# Mutating a minibinder against nuclear transport factor 2B

A tyrosine one residue from the end of the target chain offers a binder a broad aromatic ring to lean on. It belongs to nuclear transport factor 2B from flowering plants (Mesangiospermae), in a site that also includes a leucine-rich patch and a loop carrying two glutamates and a histidine.

Target sequence: MSQMDPDAVSKAFVEHYYSTFDTNRVGLAGLYQEASMLTFEGQKIQGVQSIVAKLTSLPFQQCKHHISTVDCQPSGPASGMLVFVSGNLQLAGEEHALKFSQMFHLMPTPQGSFYVFNDIFRLNYA

Starting minibinder, 66 residues: PRSVLELVKERFPEWSERLLRRIIDQFVREFYGKRPEELTEAEIREAAKDVGSLLRQWKFLGAPRN

Modelled complex:
Amino acid sequence: MSQMDPDAVSKAFVEHYYSTFDTNRVGLAGLYQEASMLTFEGQKIQGVQSIVAKLTSLPFQQCKHHISTVDCQPSGPASGMLVFVSGNLQLAGEEHALKFSQMFHLMPTPQGSFYVFNDIFRLNYA
Amino acid sequence: PRSVLELVKERFPEWSERLLRRIIDQFVREFYGKRPEELTEAEIREAAKDVGSLLRQWKFLGAPRN
């Protein structure tokens, strides 16, 4: 059985996503599918290979996401979940972190886990 | 005596003045607890350097918002 607490599921997903991002970005490939879309600072990217290529090409080597808030709610009758994250992204060698927001639209897998169907990332500079 | 805005705008002329003022106001309030006009000359130079670093990072990661 699974006991679906959306807040607990969302928090666990967010912790896993950013831990993987911060330690092994190539590992994020397992969280996306061919139908997945990432919008990164306005650039729309679709498909696992293109999304992972974008994330691994970002011009920094080490970073750390510090999460301030996580909100979640059901995304409709298809058992999907919207997760909204705000926090700070610290790039190695920089004194001040970058404020960010990110929305994940999670959909269930047959294995009882979730994958990212839609992903929107924004730096918050004003 | 130049302001934070004047120093930053000189280095980043492609950013709108409206956005630069908001970014600077927010940064200075957060890290100095002041308004930009209350900064000392040394603080102005340091804040301009720090805001410049943020702008460079934002540019490299994506296009600025309009």

All structures and shifts in binding described here come from computation, not from experiment.

At the start, binder helix 2 meets target His96, Lys99 and Tyr125, while helix 3 runs along the acidic loop and the hydrophobic patch. Each candidate is compared with the parent sequence, the best design up to that point. Mutations are always in the binder.

## Phe31 to Glu

Problem: What follows from changing Phe31 to Glu in helix 2?

Solution: Predicted binding is about the same, so the parent sequence stays. The ring rests against target His96, whereas glutamate only grazes it, suggesting that this contact contributes little.

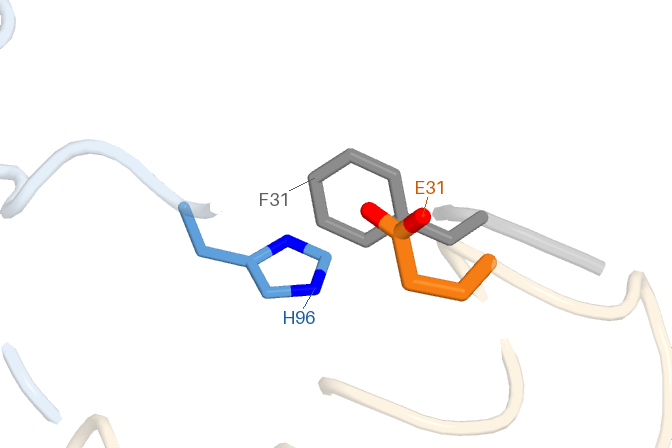
Phe31 to Glu beside target His96, with the old side chain gray, the new one orange and the target blue. Only one of the repeated predictions is pictured each time, with dashes for its possible hydrogen bonds; only those that persist from model to model count as bonds in the text.

## Arg22 to Leu

Problem: How does Arg22 to Leu, in helix 2, fare?

Solution: It comes out behind in the prediction and is dropped. Arginine only brushes target Ala126, and the leucine candidate cannot be placed reliably, so the contacts leave the loss unexplained.

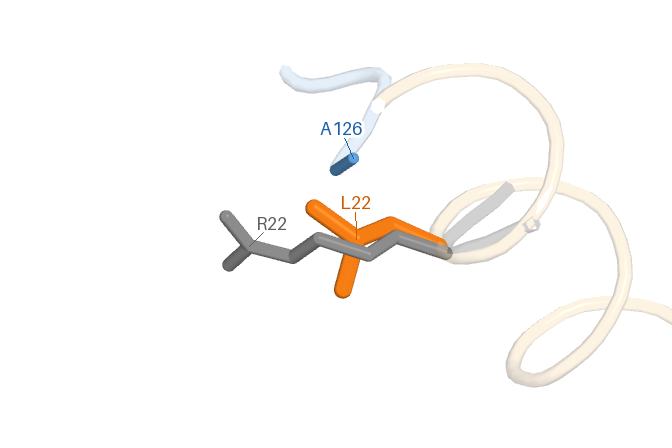
Arg22 to Leu near target Ala126, overlaid on the parent's pose.

## Glu46 to Lys and Arg65 to Ile

Problem: What happens when Glu46 to Lys in helix 3 accompanies Arg65 to Ile in the C-terminal loop?

Solution: The modelled interface improves, and both mutations enter the parent sequence. Glu46 has no steady partner, but lysine forms a salt bridge with target Glu95, bringing positive charge to the acidic loop. Ile65 gives up arginine's contact with target Tyr125, and binder Ala63 now meets that ring. The bridge is a plausible cause, though neither mutation is tested alone.

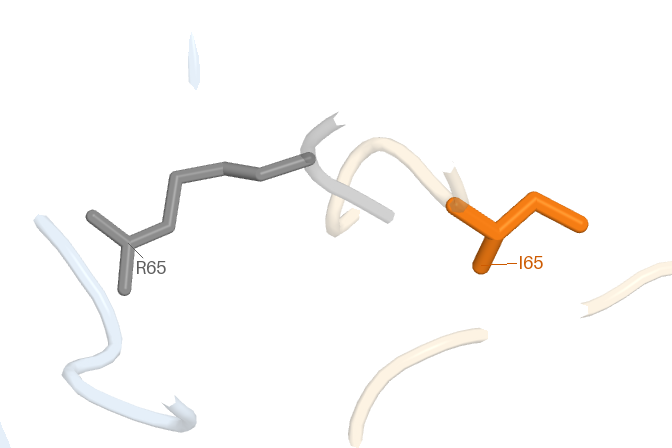
Arg65 to Ile, with the old binder overlaid on the new pose.

## Ala63 to Leu

Problem: What does Ala63 to Leu do in the C-terminal loop?

Solution: It is computed to be strongly unfavorable and is discarded. Alanine's methyl group lies against target Tyr125, while leucine yields no dependable pose. There may be room for only a small side chain.

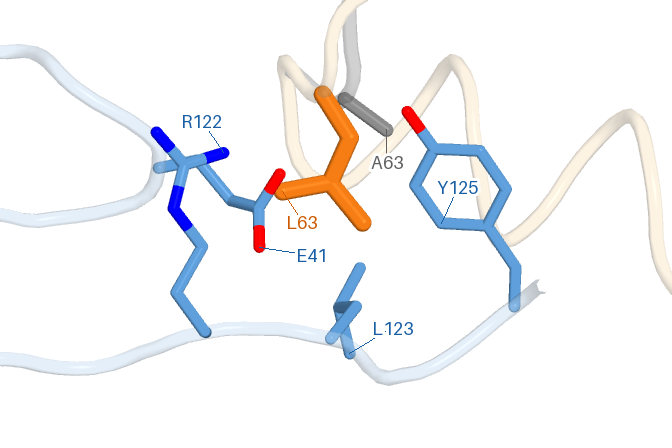
Ala63 to Leu on the parent's pose, with target Glu41, Arg122, Leu123 and Tyr125.

## Trp15 to Met and Ser53 to Tyr

Problem: How do Trp15 to Met, in a loop, and Ser53 to Tyr, in helix 3, perform together?

Solution: This candidate is predicted to bind far worse and is not kept. In the parent, Trp15 skims target Tyr125 and Ser53 hydrogen-bonds to target Glu94. A bulky tyrosine might not fit serine's place, but the new pose is uncertain and either mutation could be responsible.

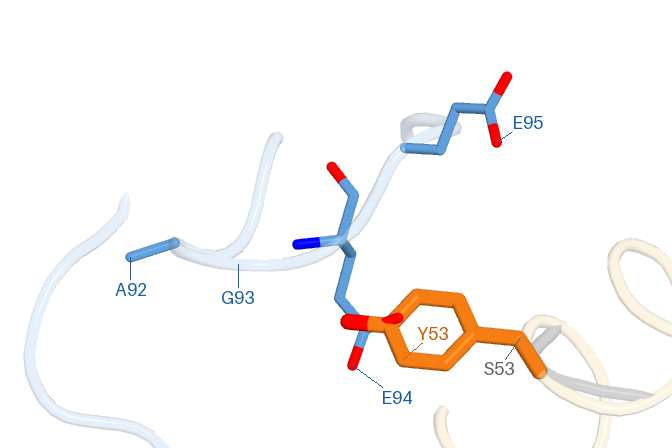
Ser53 to Tyr on the parent's pose, beside target Ala92, Gly93, Glu94 and Glu95.

## Ala63 to Ile

Problem: How does the loop respond to Ala63 to Ile?

Solution: The modelled interface deteriorates sharply, so alanine stays. Its contact with target Tyr125 gives way to an unreliable pose. Two larger hydrophobic residues now behave alike, which supports the idea of a tight space.

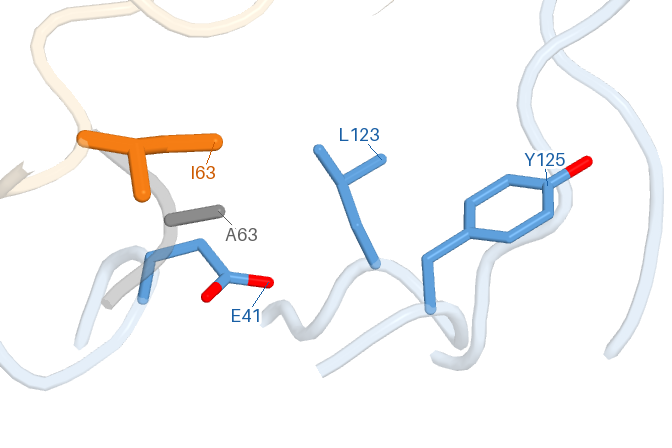
Ala63 to Ile with target Glu41, Leu123 and Tyr125.

## Glu30 to Gln and Asp50 to Lys

Problem: What results from Glu30 to Gln in helix 2 plus Asp50 to Lys in helix 3?

Solution: The pair falls far behind in the prediction and is set aside. Glu30 makes a salt bridge with target Lys99. Asp50 lies against target His96 and hydrogen-bonds to it, despite the like charge of target Glu95 nearby. The candidate has no trustworthy pose, and removing either carboxylate could account for that.

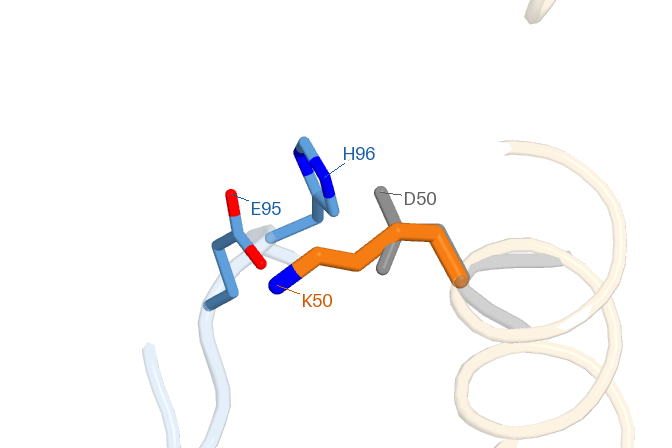
Asp50 to Lys on the parent's pose, near target Glu95 and His96.

## Leu61 to Tyr

Problem: What is the effect of Leu61 to Tyr in helix 3?

Solution: Much worse binding is predicted, and leucine remains. It nestles among target Leu58, Pro59, Phe60 and Leu123, whereas the tyrosine candidate finds no convincing placement. A larger ring with a polar hydroxyl probably suits this hydrophobic pocket poorly.

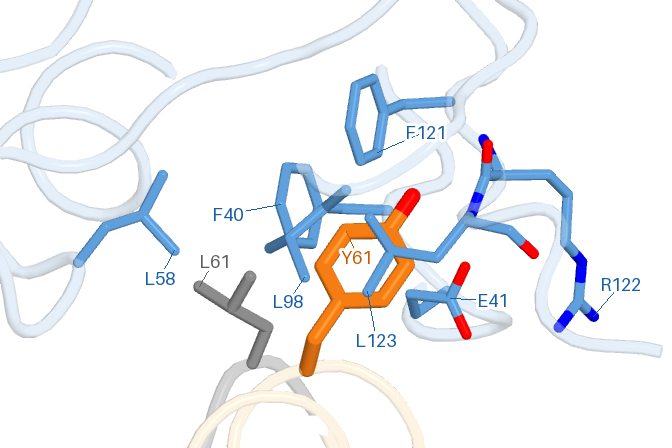
Leu61 to Tyr on the parent's pose, among target residues including Phe40, Leu58, Leu98 and Leu123.

## Trp15 to Phe and Asp50 to Asn

Problem: Where does a candidate with the loop mutation Trp15 to Phe and the helix 3 mutation Asp50 to Asn stand?

Solution: It comes out far behind in the prediction, and neither mutation is retained. Trp15 touches target Tyr125 lightly, while Asp50 hydrogen-bonds to target His96. Neutral asparagine may partner the histidine less well, but with two mutations and an uncertain pose, the cause stays open.

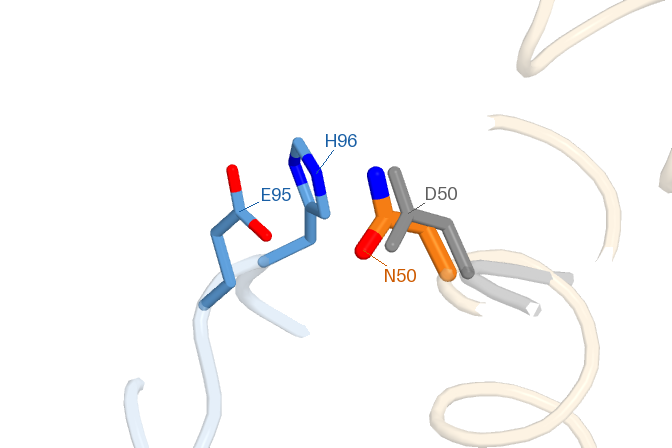
Asp50 to Asn beside target Glu95 and His96.

## Asp50 to Asn and Leu61 to Ala

Problem: What if helix 3 carries both Asp50 to Asn and Leu61 to Ala?

Solution: The combination is computed to be highly unfavorable and is dropped. It alters the partners of both target His96 and the hydrophobic pocket, and no reliable pose emerges. Alanine probably underfills the pocket, although its share cannot be separated from asparagine's.

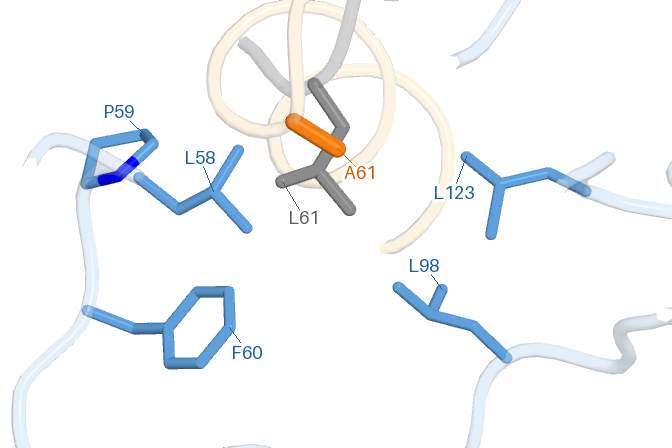
Leu61 to Ala on the parent's pose, with target Leu58, Pro59, Phe60, Leu98 and Leu123.

## Gln57 to His

Problem: How does Gln57 to His, in helix 3, compare with the parent sequence?

Solution: It is predicted to bind far worse, so glutamine stays. Gln57 lies along target Leu91, Glu94 and Leu98 and hydrogen-bonds to that glutamate. Histidine leaves the pose in doubt, perhaps because a rigid ring cannot copy the reach of a flexible amide side chain.

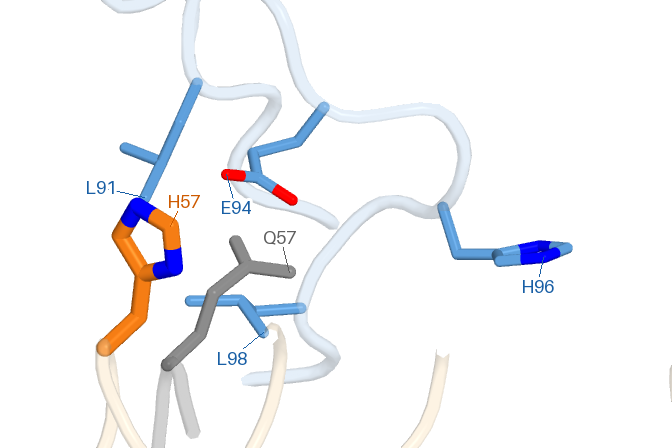
Gln57 to His among target Leu91, Glu94, His96 and Leu98.

## Lys46 to Glu and Asp50 to Gly

Problem: What comes of pairing Lys46 to Glu with Asp50 to Gly in helix 3?

Solution: The prediction is roughly level, and the parent sequence stands. The salt bridge to target Glu95 becomes a like-charge pairing, and Gly50 hardly reaches target His96. However, binder Leu54 now rests on that histidine and binder Gln57 hydrogen-bonds to its backbone. These gains, with the removal of Asp50's charge near Glu95, may offset the losses.

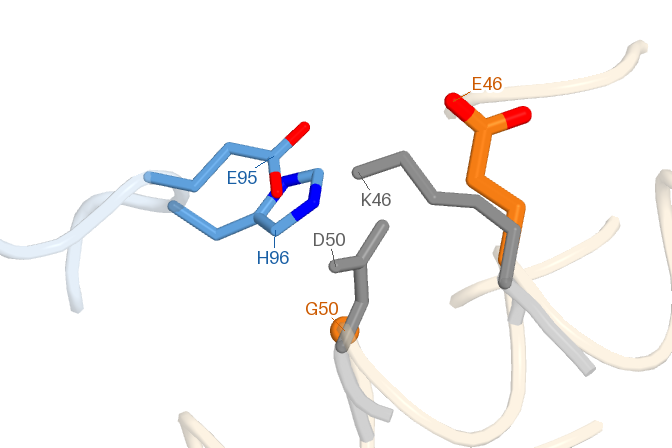
Asp50 to Gly and Lys46 to Glu beside target Glu95 and His96.

## Ile65 to Pro

Problem: What does Ile65 to Pro do in the C-terminal loop?

Solution: The modelled interface improves greatly, and proline joins the parent sequence. Isoleucine has no lasting contact, but proline sits against target Tyr125. Binder Gln26 also gains contact with target Ala126, and binder Leu61 with target Phe40, while Tyr125 loses packing from binder Leu19 and a hydrogen bond from the backbone of binder Pro64. Proline pairs well with aromatic rings and may also stiffen the loop.

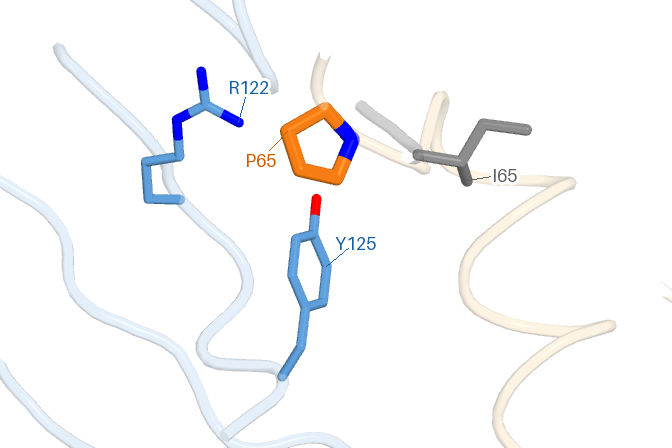
Ile65 to Pro near target Arg122 and Tyr125, with the old binder overlaid on the new pose.

## Phe60 to Ala

Problem: How does Phe60 to Ala, in the binder's helix 3, fare?

Solution: It comes out ahead in the prediction and is carried forward. The ring leans on target Pro59, which alanine scarcely reaches. Binder Gln57 also loses contact with target Leu91, and binder Leu61 with target Phe40. These lost contacts do not explain the gain.

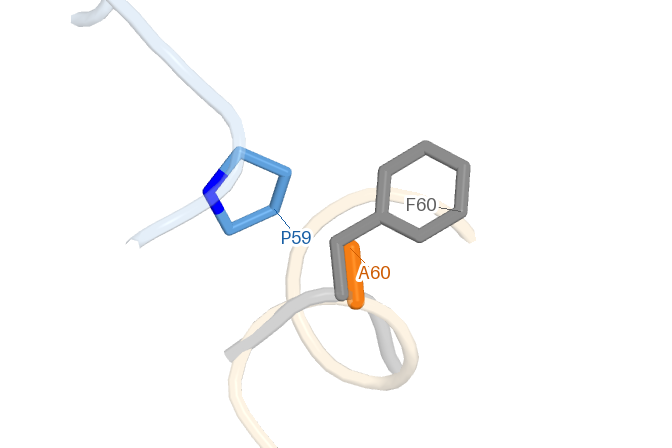
Binder Phe60 to Ala beside target Pro59.

## Phe27 to Tyr

Problem: What follows from Phe27 to Tyr in helix 2?

Solution: The mutation is computed to be unfavorable and is not adopted. Phenylalanine presses against target His96, but tyrosine makes only glancing contact. Accommodating the added hydroxyl may shift the ring away.

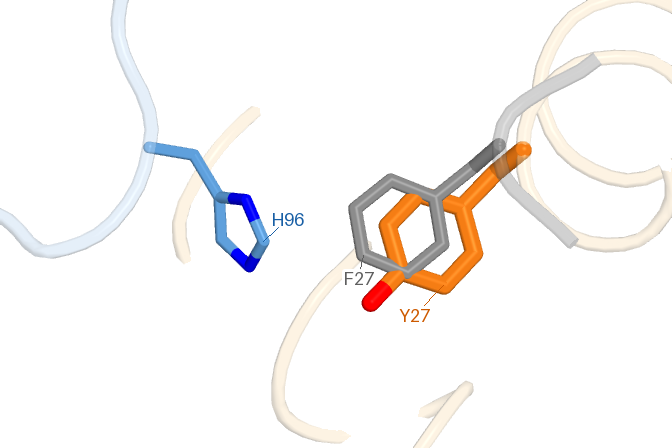
Phe27 to Tyr beside target His96.

## Arg22 to Ala

Problem: What is the effect of Arg22 to Ala in helix 2?

Solution: Predicted binding hardly moves, and the parent sequence is kept. Both residues merely brush target Ala126. Arginine thus seems dispensable, so the earlier setback here probably reflects something about leucine itself.

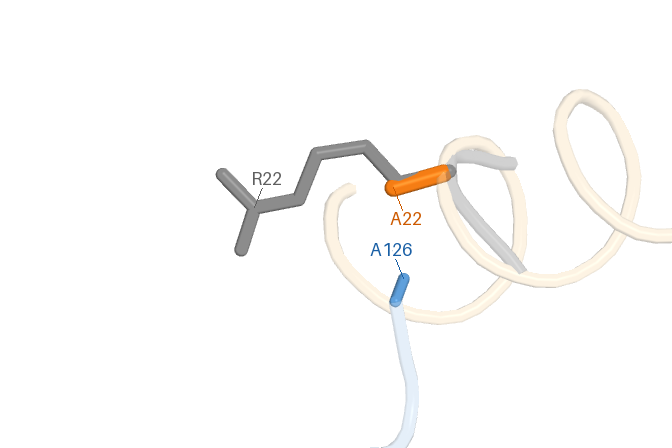
Arg22 to Ala near target Ala126.

## The overall best design

The best design differs from the start by Glu46 to Lys, Phe60 to Ala and Arg65 to Pro. It is predicted to bind far better than the start, with a confidently modelled interface.

Final sequence: PRSVLELVKERFPEWSERLLRRIIDQFVREFYGKRPEELTEAEIRKAAKDVGSLLRQWKALGAPPN

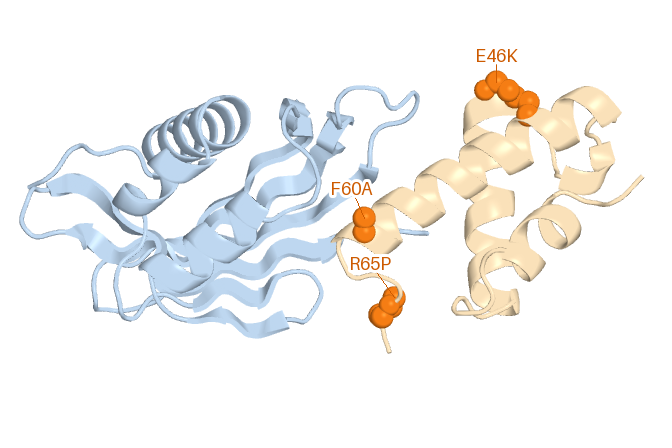
The final complex, with the target pale blue, the binder pale orange and side chains that differ from the start as orange spheres.

## What this target wants

The predictions favor surrounding target Tyr125 with nonpolar side chains: binder Trp15, Ile23 and Trp58, a small alanine at 63 and proline at 65. On the target's hydrophobic patch, binder Trp58 covers Leu98 and Leu123, while leucine at binder position 61 fits among target Leu58, Phe60 and Leu123. At binder position 60, alanine is preferred to phenylalanine.

Along the acidic loop, the favored design offers hydrogen bonds from Ser53 and Gln57 to target Glu94, the positive charge of Lys46 to target Glu95, and Phe27 and Asp50 to target His96. Binder Glu30 pairs with target Lys99. Positions 15, 30, 46, 50 and 53 change only in pairs, so their individual needs are less certain, and Gly50 with Glu46 is tolerated.

The predictions argue against larger side chains at 63, tyrosine at 27 or 61, histidine at 57 and leucine at 22.